Client: The target is ferrous iron transport protein A from Micrococcaceae: MNRALELLSALPLGTRVVVRYRIEGGSTDVLGGLTARDALGVTVATRAGDVVVALADVQLAKPVPPPPPRRSR

The starting antibody Fv, numbered sequentially along each chain, is: VH: EVQLVESGGGLVQPKGSLKLSCAASGFTFSKYDMNWVRQAPGKGLEWVARIDDKSRSYATYYADSVKDRFTISRDDSQSMLYLQMNNLKTEDTAMYYCVRARRSRGGYVFINTFEYWGQGTLVTVSA VL: DIQMTQSTSSLSASLGDRVTISCRASQDVEDLLNWYQQKPDGTVKVLIYYADLLASGVPSRFSGSGSGTDYSLTISNLEQEDIATYFCQQIDEDPVTFGGGTKLEIK

Backbone model:
């Protein structure tokens, strides 16, 4: 199990993460809450909806701090 | 190998116009958002404009400083990115870079890490 | 807009030194911060994603750290090829914004 997979398996559910994963023709990142995992994948809940990432496609993962409170502009 | 080559810079008077071009190669151009980023002499970098890829209907976004004066466009069949600059001001003087970005989904922004940069083309706006 | 400040605009150091370049954001950017290198010939590349993730092909003597509003880029064992200007960038909030840059010179 590579370092990213070890991290994703160990982080508490609800932890905000960034995950870089393989797609057709390249890779992309997703940022959101790690809300679910199983033997095949993880679910990252974003403001634009849930993204399911297959563990086989994961390239990088890192926890990030939770979003700040709504801030004045 | 990803290559981005800008052209069309030059000297122009205030209120003038200029059109920048960027020739892209080494990747499937139509699948990527494309950006212009500029750097005024002796200053930092400023994002100028973005045009989304085909899958997002080529939506365009502009920095407030250039909105209504600049128009970003692309021609996927030629792998070309353009920036039409109208009503130029002295503060638009900068090196202009063509940039391919990596998008991060799920944050507050659609704007990306700028991974591939061209060499830049210089625009000088002087009376 | 989030303002990014690199308080040191120019820095001189010797080969083999460890240098640290600072970046401060006007508000918490949640580790959503990148570092870029601009070589003297104008070429630009990303060094660090998300405060501390090293980009592919970047030497391990480069590292990123920090959180909240305060971030740093550290270069250990400084080499001649590290002559460049270094920029931080926040990607937390539209429009993305950059620090003013820190020019690194070898004395």
């Amino acid at each position: 199990m590579n370092r990213a997979l070890e991290l994703l398996s160990a982080l508490p559910l609800g932890t905000r993460v960034v995950v870089r994963y393989r797609i057709e023709g390249g890779s992309t990142d997703v940022l959101g809450g790690l809300t679910a995992r199983d033997a095949l994948g993880v679910t990252v809940a974003t403001r634009a909806g849930d993204v399911v990432v297959a563990l086989a496609d994961v390239q990088l993962a890192k926890p990030v701090p939770p979003p700040p409170p709504r801030r004045s502009r | 190998e990803v290559q981005l080559v800008e052209s069309g810079g030059g000297l122009v008077q205030p209120k003038g116009s200029l059109k920048l071009s960027c020739a892209a190669s080494g990747f499937t151009f139509s699948k990527y958002d494309m950006n212009w980023v500029r750097q005024a002499p002796g200053k930092g970098l400023e994002w100028v404009a973005r045009i989304d890829d085909k899958s997002r209907s080529y939506a365009t976004y502009y920095a407030d400083s250039v909105k209504d004066r600049f128009t970003i466009s692309r021609d996927d069949s030629q792998s070309m990115l353009y920036l039409q600059m109208n009503n130029l001001k002295t503060e638009d003087t900068a090196m202009y870079y063509c940039v391919r970005a990596r998008r991060s989904r799920g944050g507050y922004v659609f704007i990306n890490t700028f991974e591939y940069w061209g060499q830049g083309t210089l625009v000088t706006v002087s009376a | 807009d989030i303002q990014m400040t690199q308080s040191t605009s120019s820095l001189s150091a010797s080969l083999g030194d460890r240098v640290t370049i600072s970046c401060r954001a006007s508000q918490d950017v949640e580790d959503l911060l990148n570092w870029y290198q601009q070589k003297p010939d104008g070429t630009v590349k990303v060094l660090i994603y998300y405060a501390d993730l090293l980009a592919s092909g970047v030497p391990s003597r480069f590292s990123g750290s920090g959180s909240g509003t305060d971030y740093s880029l550290t270069i250990s064992n400084l080499e001649q090829e590290d002559i460049a200007t270094y920029f931080c960038q926040q990607i937390d909030e539209d429009p993305v914004t950059f620090g003013g840059g820190t020019k690194l010179e070898i004395k």

Consultant: All structures and binding effects here are predicted by computer rather than measured.

Client: What does HC R105K, in CDR-H3, do?

Consultant: It scores about level with the parent sequence, which stays. Lysine loses hydrogen bonds to target Y21 and L31 but keeps the backbone pairing with D29 and the packing on V30, which apparently suffice.

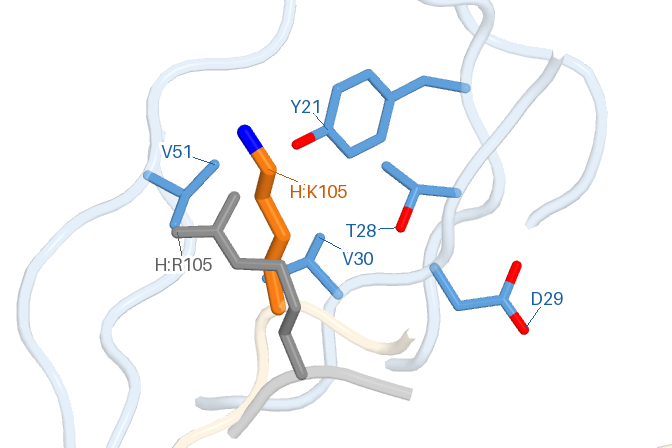
HC R105K near target Y21, D29 and V30, with the old side chain gray, the new one orange and the target blue. Each close-up shows one of several predicted models, with close polar atoms joined by dashes; some don't hold up in repeat predictions, and the text doesn't count them.

Client: And HC Y32R+R103L+G107A with LC D52S?

Consultant: That design scores far below the parent sequence and has no reliable pose. The original HC residues only graze the target, whereas LC D52 forms a salt bridge with target K62. Losing that may matter, but no substitution is tested alone.

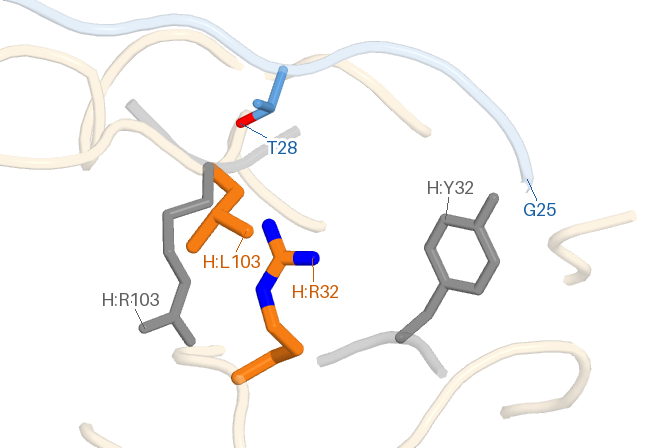
HC R103L and Y32R with target G25 and T28.

Client: What about LC E30V, in CDR-L1?

Consultant: It is predicted to bind more tightly and becomes the parent sequence. Glutamate forms a salt bridge with target R16 and rests on P67 and P68. Valine lies against P65 instead, and LC D31 gains packing on target K62. A nonpolar side chain may suit this proline-rich stretch well enough to outweigh the lost bridge.

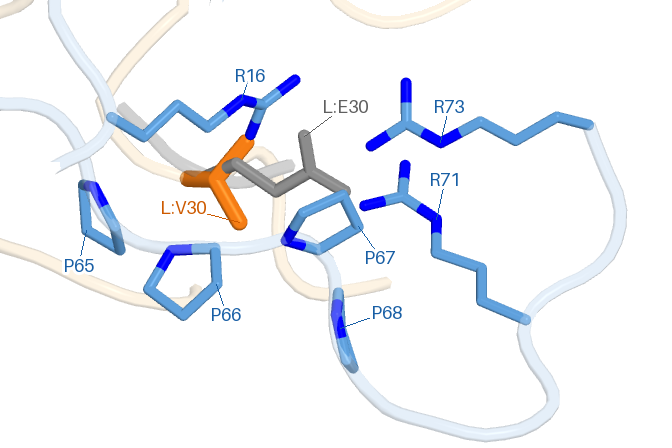
LC E30V near target R16 and P65 through P68.

Client: How does the neighboring LC D31Y fare?

Consultant: It is expected to hurt badly. Tyrosine packs on target V64 and P65 but gives up aspartate's salt bridge to K62, and LC Y50 loses its backbone hydrogen bond with that lysine. The ring probably disrupts the polar contacts there.

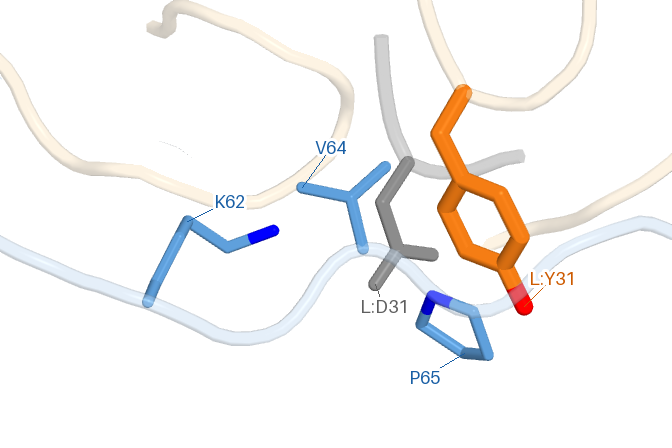
LC D31Y with target K62, V64 and P65.

Client: And HC G106R, in CDR-H3?

Consultant: It scores above the parent sequence and replaces it. Glycine only brushes target L31 and T46, while arginine packs on L31, and HC Y108 gains contact with target A48. The added packing seems to outweigh placing a positive charge near target R16.

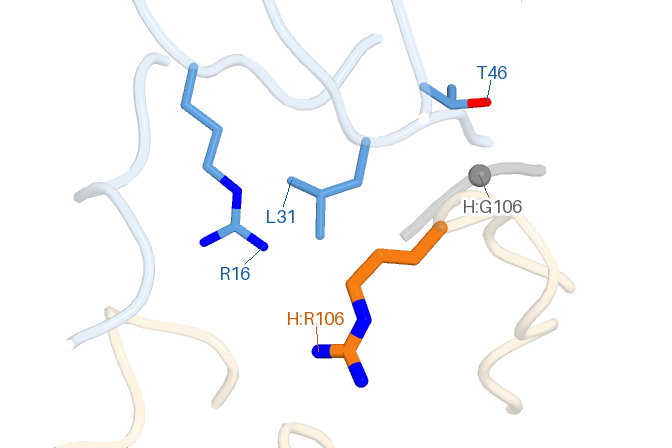
HC G106R with target R16, L31 and T46.

Client: What happens with LC Y49T, in the framework?

Consultant: Predicted binding is much weaker. Tyrosine lies against target R20, which threonine hardly reaches. An aromatic ring offers arginine a broad surface that a short side chain probably cannot replace.

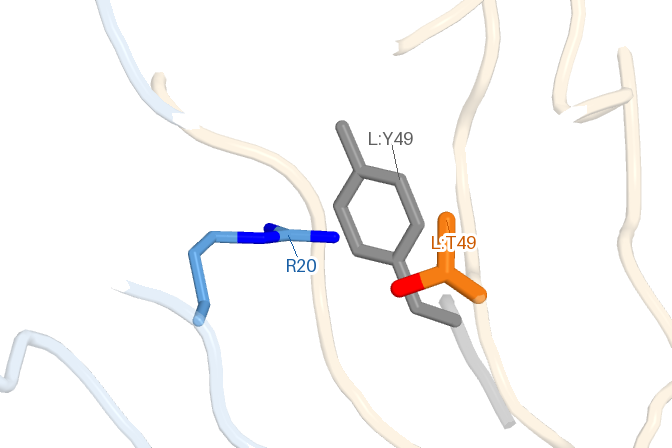
LC Y49T beside target R20.

Client: And HC R102P, in CDR-H3?

Consultant: This design scores far below the parent sequence. Arginine forms a salt bridge with target D29, hydrogen-bonds to S27 and packs on R20 despite their like charges. Proline only rests on T28. The pose shifts, and HC R103 and R105 lose backbone pairing with the target strand, so both the missing arginine and proline's rigidity may contribute.

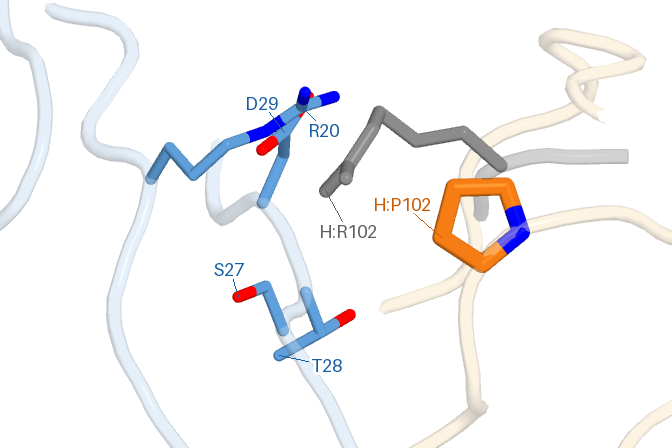
HC R102P with target R20, S27, T28 and D29.

Client: What about LC D31E?

Consultant: Predicted binding is essentially unchanged, so D31 stays. Glutamate keeps the salt bridge to target K62 and the packing on P65, suggesting room for a longer acid.

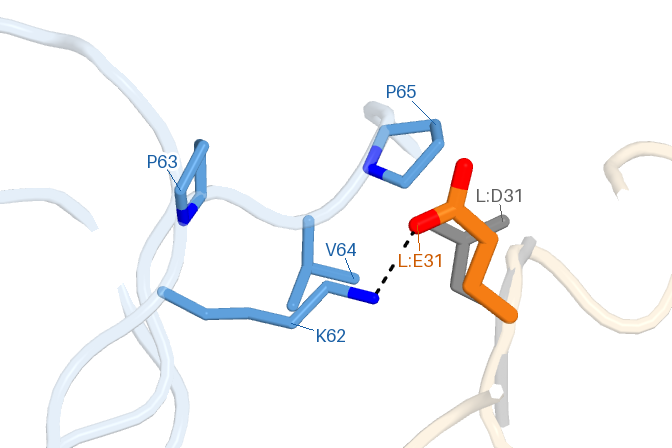
LC D31E with target K62 through P65.

Client: And LC D31Q?

Consultant: It also scores about level and is not kept. Glutamine trades the salt bridge for a hydrogen bond to target K62 and still touches P65. Taken with tyrosine and glutamate, this suggests a polar contact with K62 matters more here than charge.

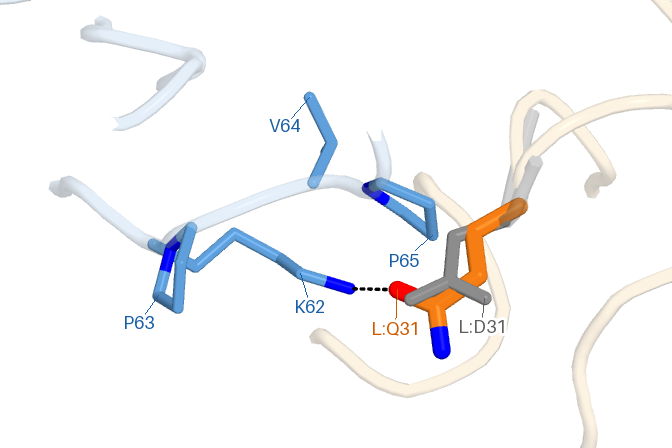
LC D31Q with target K62 through P65.

Client: How does LC D52F, in CDR-L2, compare?

Consultant: It is predicted to bind far more weakly. Phenylalanine cannot keep the salt bridge with target K62 and settles on V64 and P65. The pose moves, and HC R105 and R106 lose contacts with target L31. The acid may help position the whole antibody.

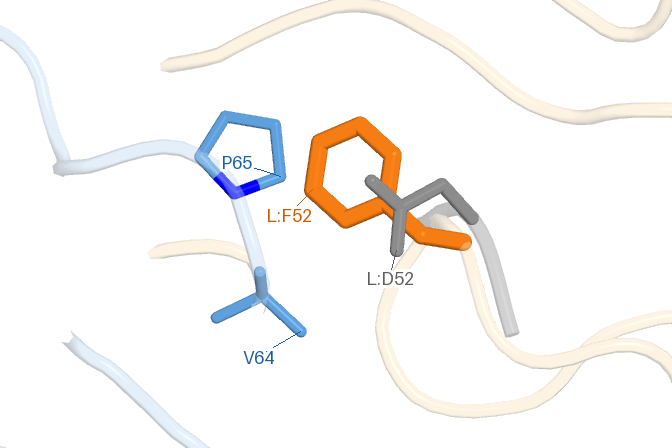
LC D52F near target V64 and P65, with the old binder overlaid on the new pose.

Client: What does HC R105P do?

Consultant: It is expected to hurt severely. Arginine pairs its backbone with target D29 and L31, packs on V30 and V51, and hydrogen-bonds to A48's backbone. Proline only packs on D29 and V30, and HC R103's pairing with D29 goes too. Since lysine is tolerated, the likely problem is proline's constrained backbone, which lacks an amide hydrogen.

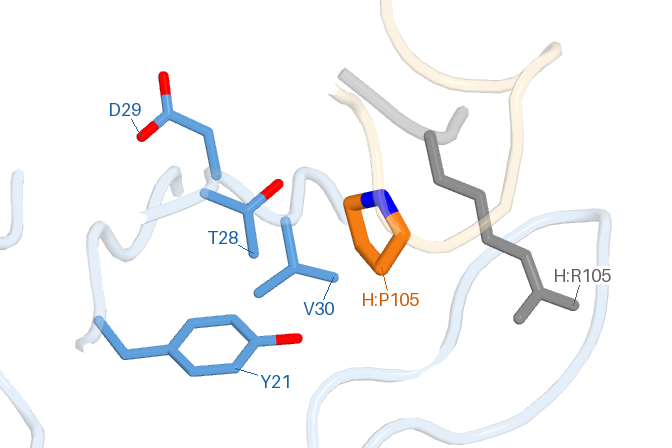
HC R105P near target Y21 and T28 through V30, with the old binder overlaid on the new pose.

Client: And HC R102G+R106Q with LC D28N+Y50M?

Consultant: The design scores far below the parent sequence, with no trustworthy pose. It replaces HC R102's bridge to target D29, HC R106 on target L31, and LC D28 on target P68. It also removes LC Y50, which packs on target V18 and hydrogen-bonds to D29. Losing both partners of D29 is a plausible cause, though unproven.

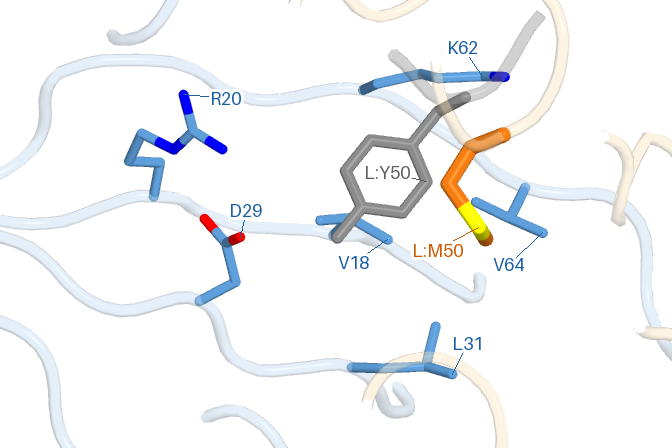
LC Y50M among target V18, R20, D29, L31 and K62.

Client: What about HC K31S+R103H+R106S+V109I?

Consultant: It is predicted to bind more weakly. Positions 31 and 109 have little or no target contact. Histidine touches target I23 and keeps the bond to T28 but loses backbone pairing with D29, and serine gives up packing on L31. The pose shifts and HC R105's strand pairing breaks, with no single substitution clearly responsible.

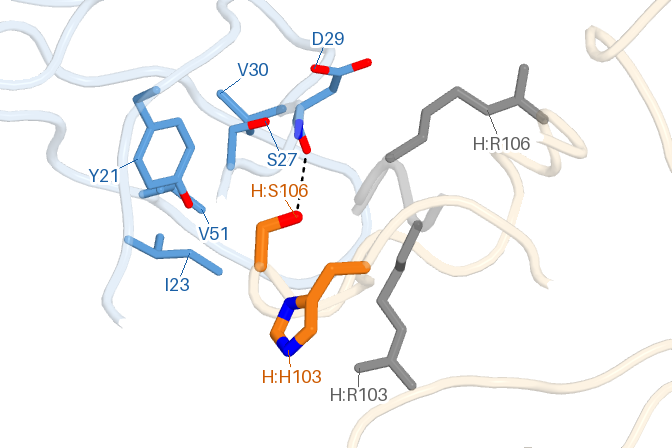
HC R103H and R106S near target Y21, I23, S27 and D29, with the old binder overlaid on the new pose.

Client: And HC Y108S, in CDR-H3?

Consultant: It is expected to hurt. Tyrosine covers target R47 and A48, while serine just skims A48 and is probably too small to pack on this loop.

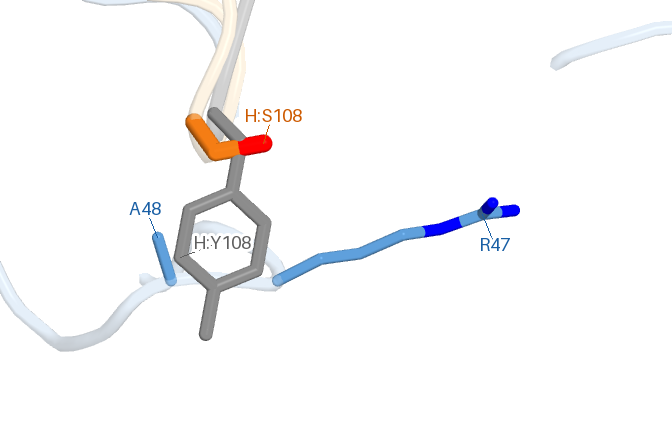
HC Y108S with target R47 and A48.

Client: How about LC V30I?

Consultant: It scores much like the parent sequence, so valine stays. Valine touches target P65 and P68, and isoleucine touches P65 and P67. Either branched side chain seems to suit the prolines.

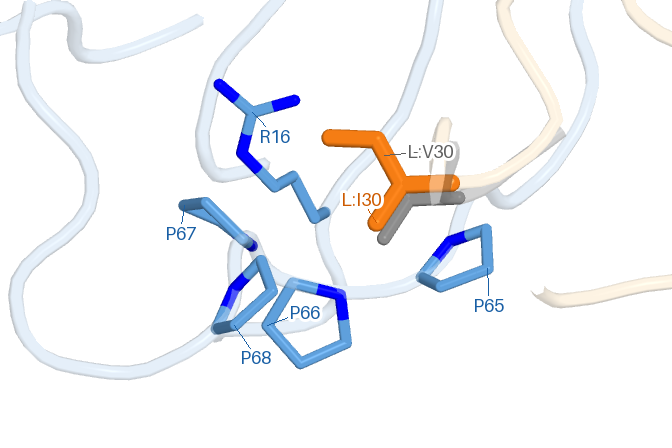
LC V30I near target R16 and P65 through P68.

Client: And HC R103Y+S104K with LC D28S+Y49F?

Consultant: Predicted binding is far weaker, and the pose is uncertain. In the parent sequence, HC R103 and S104 lie along target T28 and D29, LC D28 contacts target P68 and R71, and LC Y49 meets target R20. Without a dependable structure, the cause stays open.

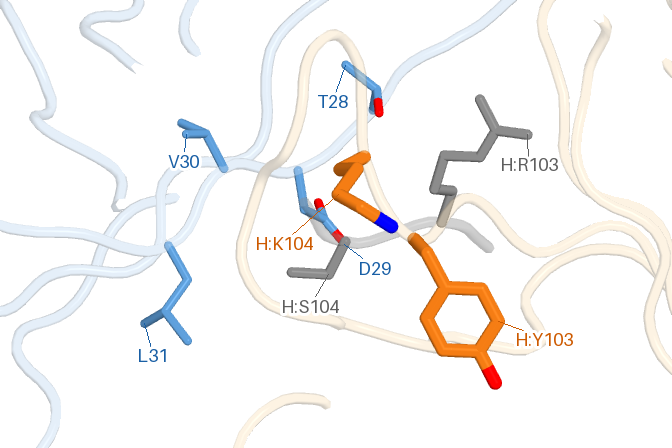
HC R103Y and S104K with target T28 through L31.

Client: What about HC K31S+R103K+S104I+I111L?

Consultant: It scores above the parent sequence and is kept. Lysine preserves the backbone bonds to target T28 and D29, and isoleucine packs on D29 as serine does. S31 has no steady contact, and L111 grazes target L31. HC R105 gains a hydrogen bond to target Y21, and HC R106 pairs its backbone with target R47, despite their like charges. The loop may sit better, but no substitution can be credited alone.

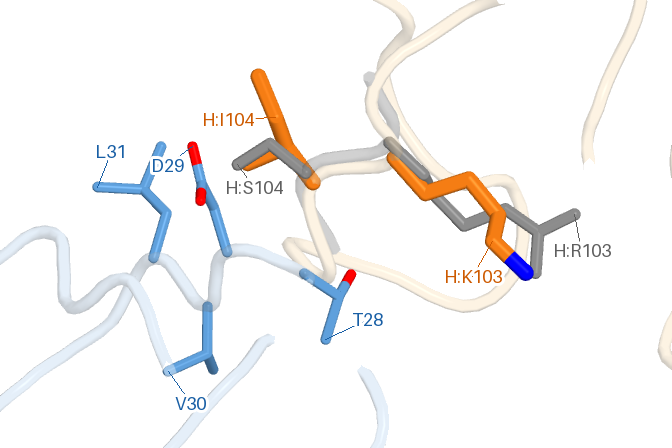
HC R103K and S104I with target T28 through L31.

Client: Which design is best overall?

Consultant: That one, carrying LC E30V and HC K31S+R103K+S104I+G106R+I111L. It is predicted to bind far more tightly than the start, with a confidently modelled interface. Its sequence is: VH: EVQLVESGGGLVQPKGSLKLSCAASGFTFSSYDMNWVRQAPGKGLEWVARIDDKSRSYATYYADSVKDRFTISRDDSQSMLYLQMNNLKTEDTAMYYCVRARKIRRGYVFLNTFEYWGQGTLVTVSA VL: DIQMTQSTSSLSASLGDRVTISCRASQDVVDLLNWYQQKPDGTVKVLIYYADLLASGVPSRFSGSGSGTDYSLTISNLEQEDIATYFCQQIDEDPVTFGGGTKLEIK

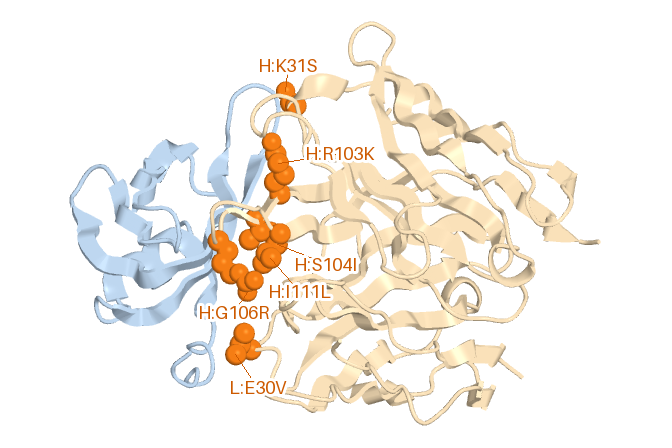
The final complex, with the target pale blue, the binder pale orange and changed side chains as orange spheres.

Client: So what does this target want from a binder?

Consultant: The predictions favor a CDR-H3 that pairs its backbone with the target strand from T28 to L31, using arginine or lysine at HC 103 and 105. Target D29 is held by HC R102's positive charge and LC Y50's hydrogen bond. Large side chains supply packing: HC R106 on target L31, HC Y108 on the target's R47–A48 loop, and LC Y49 on target R20. For target K62, they favor an acid at LC 52 and an acid or glutamine at LC 31. Valine or isoleucine suits LC 30, near the target's prolines.

They disfavor proline at HC 102 or 105, aromatic rings at LC 31 or 52, and small replacements for LC Y49 or HC Y108.